Substitutions in a minibinder against an SseB-like protein from Kribbella

The target is a type III secretion system (T3SS) SseB-like protein from Kribbella, or possibly one domain of it.

Target sequence: MSEYLVAPMEEPDWVVSAEELAAALRERWPLARVGLGAVEGSSMLLEALIPLQPAPRELGVALSGTGQAVTLEPADLEAAAEFAVWFAGTLLPGRGIHLIEPGSMRSVEIVAGVSADEVRAGLT

Starting minibinder sequence: MLSLEELVERFEERFGRPLYVEEDERARRLVAYIRRPPDDPGAEPPSALVRLARLLAYILEYWYPEFDEVVVYDEDGRELYRRRLRR

Computed backbone of the complex, before any changes:
Amino acid sequence: MSEYLVAPMEEPDWVVSAEELAAALRERWPLARVGLGAVEGSSMLLEALIPLQPAPRELGVALSGTGQAVTLEPADLEAAAEFAVWFAGTLLPGRGIHLIEPGSMRSVEIVAGVSADEVRAGLT
Amino acid sequence: MLSLEELVERFEERFGRPLYVEEDERARRLVAYIRRPPDDPGAEPPSALVRLARLLAYILEYWYPEFDEVVVYDEDGRELYRRRLRR
């Protein structure tokens, strides 16, 4: 179990809408449990928990209060890489973001057309 | 969970640059200084250092979400990056 961060490579001129992210999450992962707005004791705009295969794998997703960073916790590297590619292509097409492992401070750029396997390899 | 001391150690190991972080409690702000490597006679290109500062700011936001702001300076006190953690 680990944690990852999805963040801009360049100074962002964008903000991810919590409502748009929630809708996209539910479309992509129908079993996701998604909460919008300030959750009691939290400054996050959105929090979600996505059950993954095989059980009991899970992907926790939190959109920061600025709408410009996403925390992935709990996560394994495979889930984090898949999320980062999906998120970039779905919510931020044409924008520069990277996937960060905050514990090791390693990062990998999410370029257009990159596969989740290529992203995972960049953090291995 | 990750202490500031541990974060500084990991940063220095990963990037080869000394890091100093302090808390400005009155401003609820983390203040970081990315220093020159001990044997580096020249300045790094500004754009690369700014990218590193931005990366550091997001990492600090992750580990210390209770603060309102992160500011990163170079060794000469020049502001490299500033990020408010709340809107």

All structures here are models, and every gain, loss or preservation of binding is computed rather than measured.

The first trial makes the substitutions L7->M + R51->M in the starting binder, which serves as the initial template. L7, in the first helix, rests on target M105, while R51, in the second, only grazes target M9 and E10. The variant is a poorer predicted binder. M7 still meets target M105 and M51 settles against target M9, but binder R54 and W63 lose their hydrogen bonds to the target backbone. These losses may explain the decline, though neither substitution can be singled out.

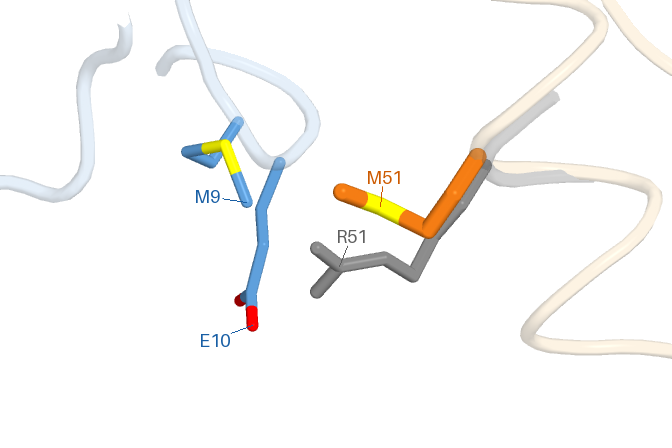
R51->M is shown near target M9 and E10, with the old side chain in gray, the new one in orange and target residues in blue. These views use one predicted model apiece and draw its polar contacts as dashes; some don't hold up in repeat predictions, and the text doesn't count them.

Trial 2 tests F15->H + R86->L. F15 is another first-helix residue lying on target M105, and R86, in the binder's tail, scarcely reaches target S43. Predicted binding is essentially unchanged, so the template stays. H15 hydrogen-bonds to the backbone of target M105, and L86 leans on target T66 while binder R83 loses its hold on target T66 and Q68. The gains and losses plausibly cancel.

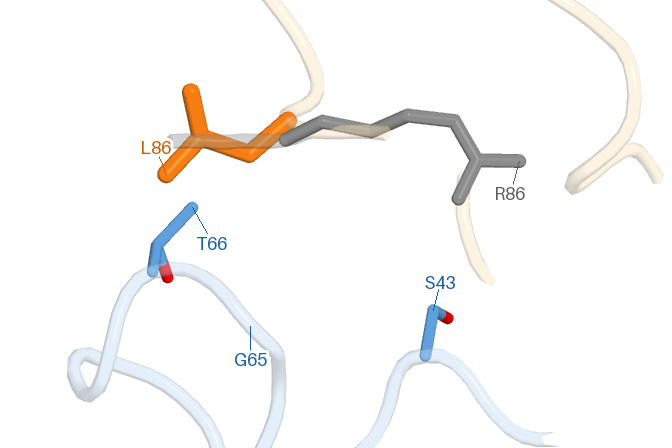
R86->L is shown with target S43, G65 and T66.

In trial 3, L7->H alone replaces the leucine that contacts target M105. The modelled interface deteriorates sharply. H7 hardly reaches the methionine, and binder W63 loses its hydrogen bond to the backbone of target P102. A polar imidazole is probably a poor partner for this nonpolar patch.

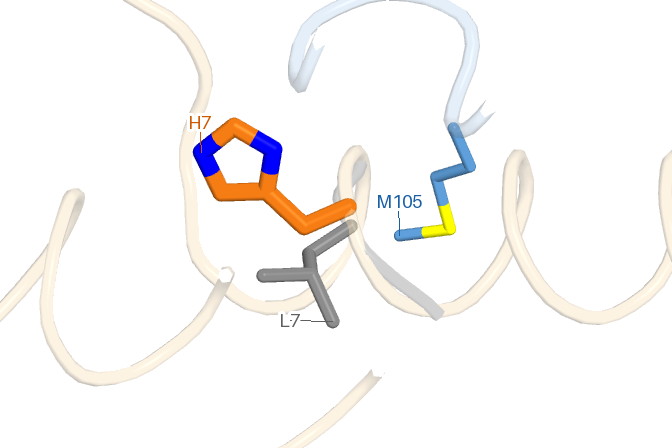
L7->H is shown beside target M105.

Trial 4 combines F11->H + Y58->R. F11 touches target M105, and Y58, in the second helix, lies across target A7, P8 and A69. Predicted binding is far weaker. No reliable bound arrangement emerges, so new contacts cannot be described. Placing polar or charged groups at two hydrophobic contacts is a likely cause, but their shares are unknown.

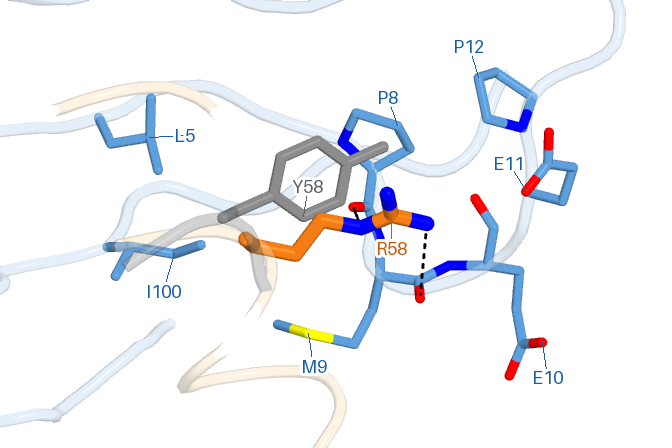
Y58->R is shown with target L5, P8, M9, E10, E11, P12 and I100.

Trial 5 introduces L55->M in the second helix, where the leucine sits against target I100. This design outperforms the template in silico and replaces it. M55 touches the same isoleucine, so the contacts offer no clear explanation, although a longer, more flexible nonpolar chain may fit the surface more closely.

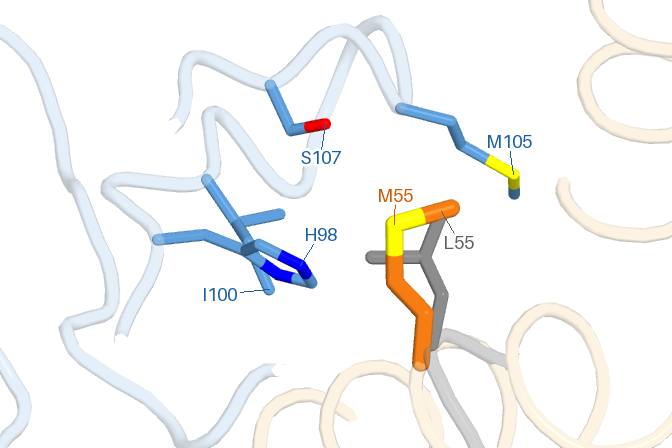
L55->M is shown with target H98, I100, M105 and S107.

Trial 6 makes F11->Y, adding a hydroxyl to the ring that meets target M105. Predicted binding holds about level, and the substitution is not kept. Y11 preserves the contact, while binder I59 gains one with target P102 and binder W63 loses its hydrogen bond there. Retaining a six-membered aromatic ring appears to be enough.

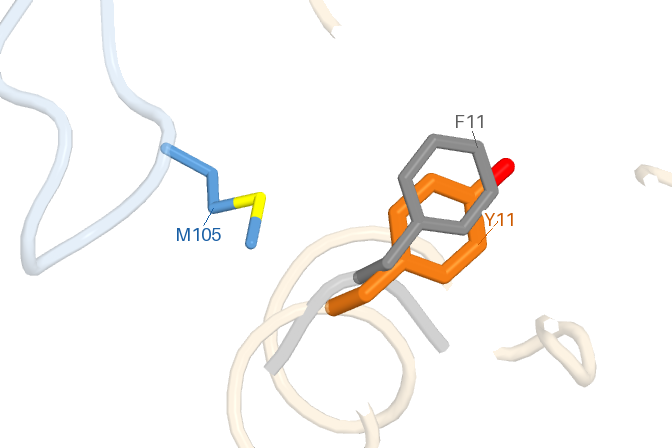
F11->Y is shown beside target M105.

In the current template, binder R51 forms a salt bridge with target E10, and trial 7 tests R51->H. The variant performs much like the template, which is retained. H51 hydrogen-bonds to the backbone of target M9 instead, suggesting that the salt bridge is replaceable.

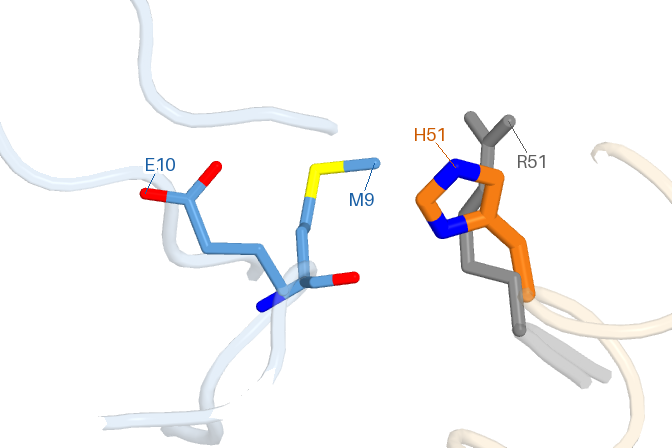
R51->H is shown with target M9 and E10.

Trial 8 pairs Y58->K + Y81->V. Y58 covers target A7, P8 and A69, while Y81, on the binder's fourth strand, both touches and hydrogen-bonds to target E11. The result is a much poorer predicted binder, with no dependable placement on the target. As in trial 4, a positive charge at position 58 is a suspect, but again a second aromatic residue is removed with it.

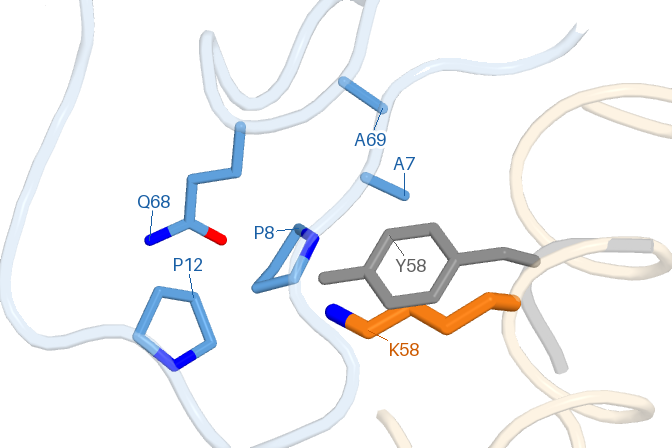
Y58->K is shown with target A7, P8, P12, Q68 and A69.

Trial 9 applies Y62->F + R83->W. Y62, in the second helix, contacts target E3, L5, T71 and P102 and hydrogen-bonds to target E73. R83, on the fourth strand, hydrogen-bonds to target T66 and Q68. The modelled interface neither improves nor deteriorates appreciably, and the template stands. F62 keeps the tyrosine's packing partners, and W83 lies on target T66 and A69. Added nonpolar contact may compensate for the missing hydrogen bonds.

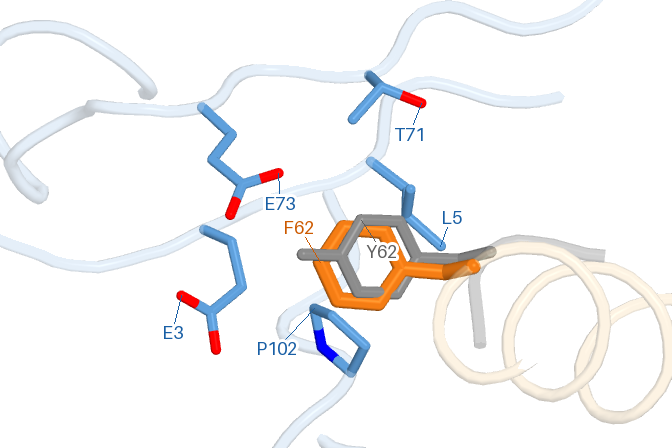
Y62->F is shown with target E3, L5, T71, E73 and P102.

Trial 10 makes L7->V + W63->Y. L7 contacts target M105, while W63, in the second helix, rests on target P102 and hydrogen-bonds to its backbone. Predicted binding is stronger, and both substitutions enter the template. Y63 stays on the proline without that bond, and V7 only brushes target M105, which binder R10 now contacts. Smaller side chains may let the helices seat better, but the contacts do not establish this or show which change matters.

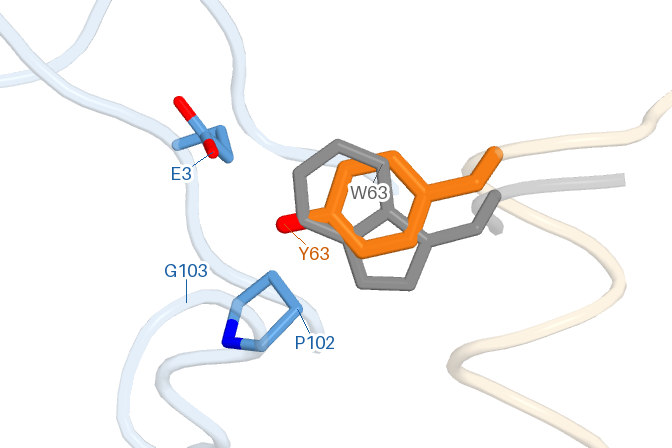
W63->Y is shown with target E3, P102 and G103.

Trial 11 tests R35->G + Y58->F. R35 is a loop residue with no lasting target contact. Y58 covers target A7, P8 and A69 and, in this template, hydrogen-bonds to the backbone of that proline. The modelled interface improves, and the pair is carried forward. F58 keeps all three packing partners, while G35 stays clear of the target. Elsewhere, binder M55 reaches target H98 and binder R54 regains a hydrogen bond to the backbone of target M9. The nonpolar patch may favor a ring without a hydroxyl, though an indirect effect of the glycine cannot be excluded.

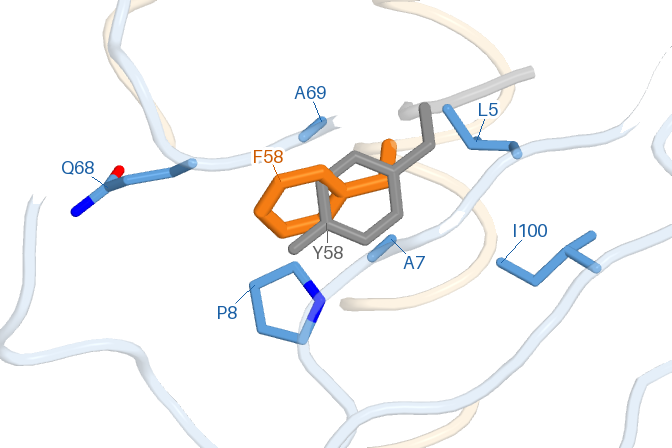
Y58->F is shown with target L5, A7, P8, Q68, A69 and I100.

In trial 12, R83->S shortens the side chain that hydrogen-bonds to target T66 and Q68. The variant underperforms in silico. S83 makes no persistent contact with the target. Since tryptophan was tolerated here in trial 9, the position seems to need reach more than positive charge.

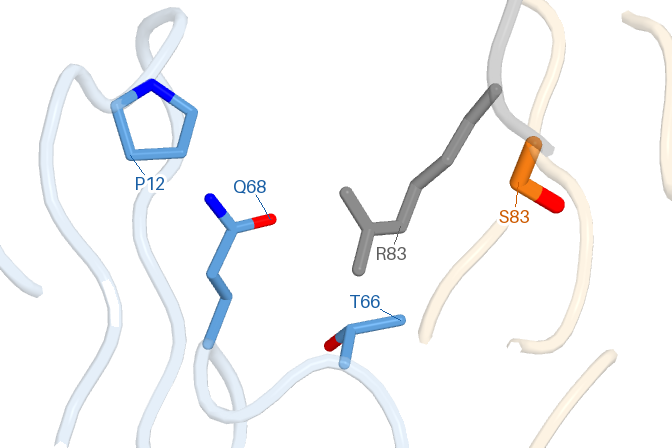
R83->S is shown with target P12, T66 and Q68.

Trial 13 combines R14->Y + Y62->F. R14, in the first helix, lies against target M105, and Y62 now touches target E3, T71 and P102, with a hydrogen bond to the glutamate. Predicted binding is comparable to that of the template, and neither change is adopted. Y14 contacts target M105 and R106, while F62 keeps the ring's contacts and adds target L5. For a second time, the hydroxyl at position 62 looks dispensable.

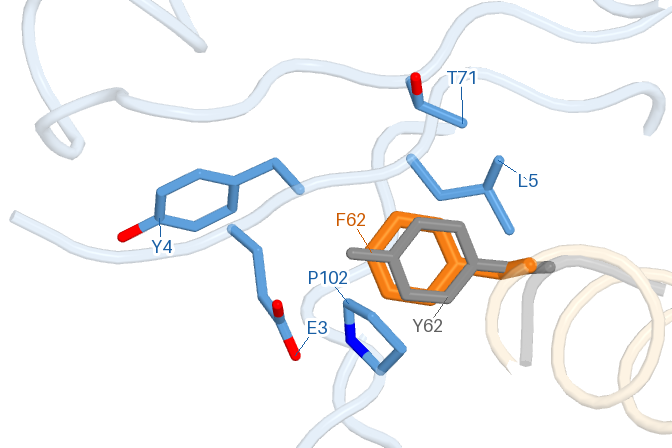
Y62->F is shown with target E3, Y4, L5, T71 and P102.

Trial 14 makes L2->F + Y62->E. L2, near the binder's N-terminus, just skims target P102 and G103, and Y62 spans target E3, T71 and P102. This is a markedly poorer predicted binder. F2 does pack against target P102 and G103, but E62 loses the proline and brings a negative charge close to target E3. Repulsion and loss of the ring are the likelier causes, although the glutamate is not tested alone.

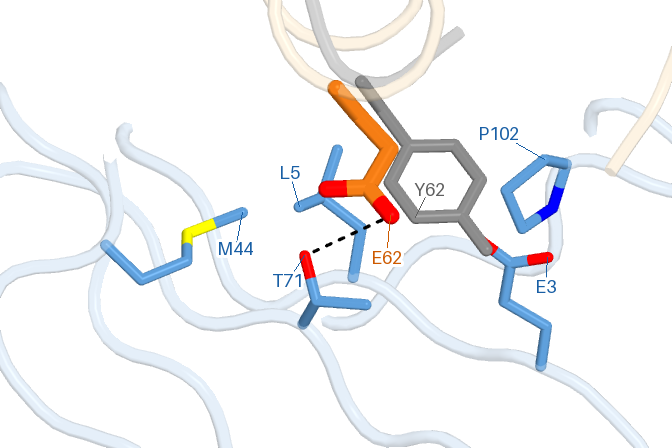
Y62->E is shown with target E3, L5, M44, T71 and P102.

Trial 15 introduces M55->V + F58->Y. M55 touches target H98 and I100, and F58 covers target A7, P8 and A69. Predicted binding weakens greatly. Y58 keeps the same partners, but V55 reaches only the isoleucine, and the salt bridge from binder R54 shifts from target E11 to E10. A short, branched valine may underfill the site, consistent with methionine surpassing leucine, but the restored hydroxyl could also contribute.

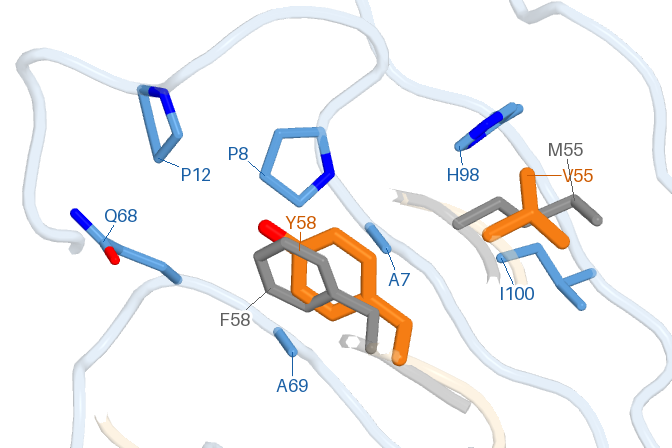
M55->V + F58->Y is shown with target A7, P8, P12, Q68, A69, H98 and I100.

Trial 16 pairs V7->F + Y63->I. V7 contacts target M105, while Y63 rests on target P102 and now hydrogen-bonds to target E3 and the backbone of target G103. The design underperforms by a wide margin in silico. F7 still meets the methionine, whereas I63 has no stable target contact. Isoleucine offers neither the flat ring nor the hydrogen-bond donor of tyrosine and tryptophan, which may explain the drop, though bulk at position 7 could add to it.

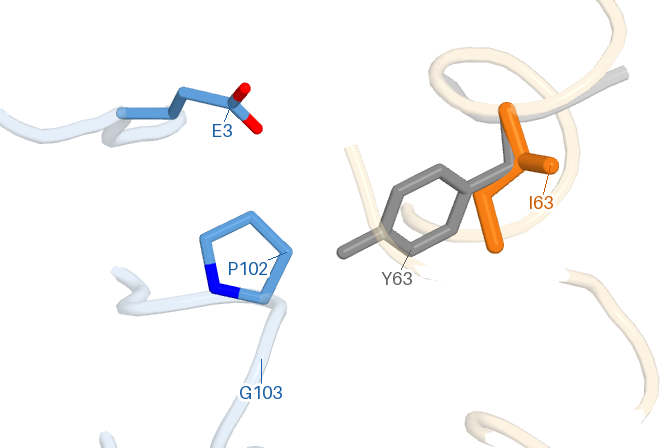
Y63->I is shown with target E3, P102 and G103.

Trial 17 tests F11->M, at a residue that only lightly touches target M105 in this template. The modelled interface deteriorates severely. M11 does contact the target methionine, but binder V7 and R10 lose it, and binder R10 also loses its hydrogen bond to the backbone of target G103. Given that tyrosine was tolerated, a large ring here may help position the first helix.

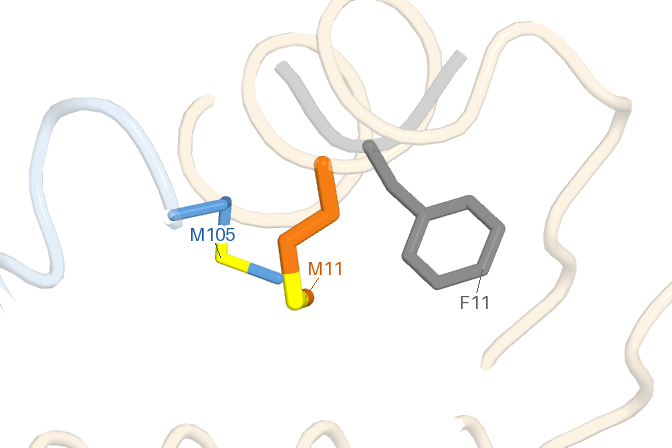
F11->M is shown beside target M105.

In trial 18, Y81->F removes the hydroxyl from the ring that touches and hydrogen-bonds to target E11. Predicted binding is weaker, and the template is kept. F81 makes only marginal contact with the glutamate, and binder R54 loses its salt bridge to it. The hydroxyl probably helps organize this polar cluster.

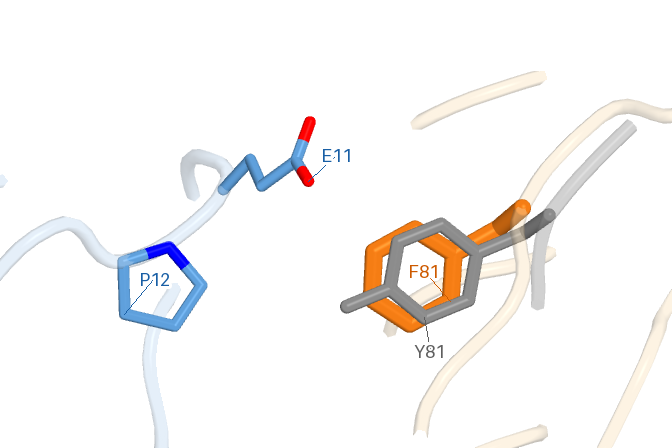
Y81->F is shown with target E11 and P12.

The best design overall is the template from trial 11, carrying L7->V + R35->G + L55->M + Y58->F + W63->Y. It is a far better predicted binder than the starting design, and its interface is modelled with confidence.

Final minibinder sequence: MLSLEEVVERFEERFGRPLYVEEDERARRLVAYIGRPPDDPGAEPPSALVRLARMLAFILEYYYPEFDEVVVYDEDGRELYRRRLRR

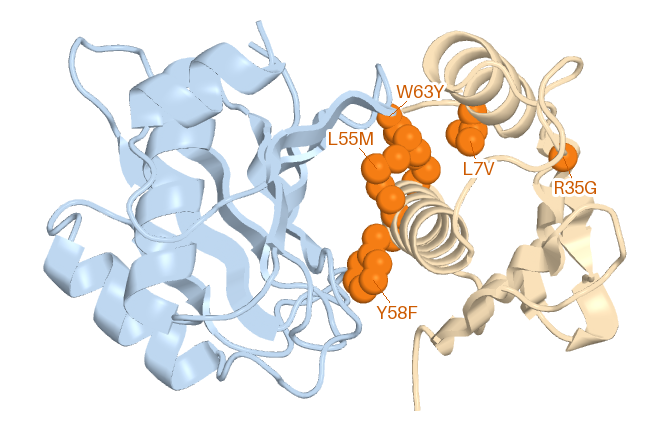
The whole final complex is shown with the target in pale blue, the binder in pale orange and the side chains that differ from the start as orange spheres.

Against this target, the predictions favor a largely hydrophobic second helix at the center of the interface. This means methionine at binder position 55 against target H98 and I100, phenylalanine at 58 over target A7, P8 and A69, and the unvaried I59 on target I100, P102 and M105. Position 62 accepts phenylalanine or tyrosine near target T71 and P102, while 63 appears to need an aromatic ring that can donate a hydrogen bond, with tyrosine in the best design. Around target M105, the first helix does well with an aliphatic residue such as valine at 7 and phenylalanine or tyrosine at 11.

At the polar margin, the models favor binder Y81 and R54 engaging target E11, and a side chain at 83 long enough to reach target T66, while positions 14, 15 and 51 seem more permissive. The predictions argue against histidine at 7, methionine at 11, phenylalanine at 81 and serine at 83. On the less direct evidence of paired substitutions, they also disfavor a positive charge at 58, a negative charge at 62, valine at 55 and isoleucine at 63.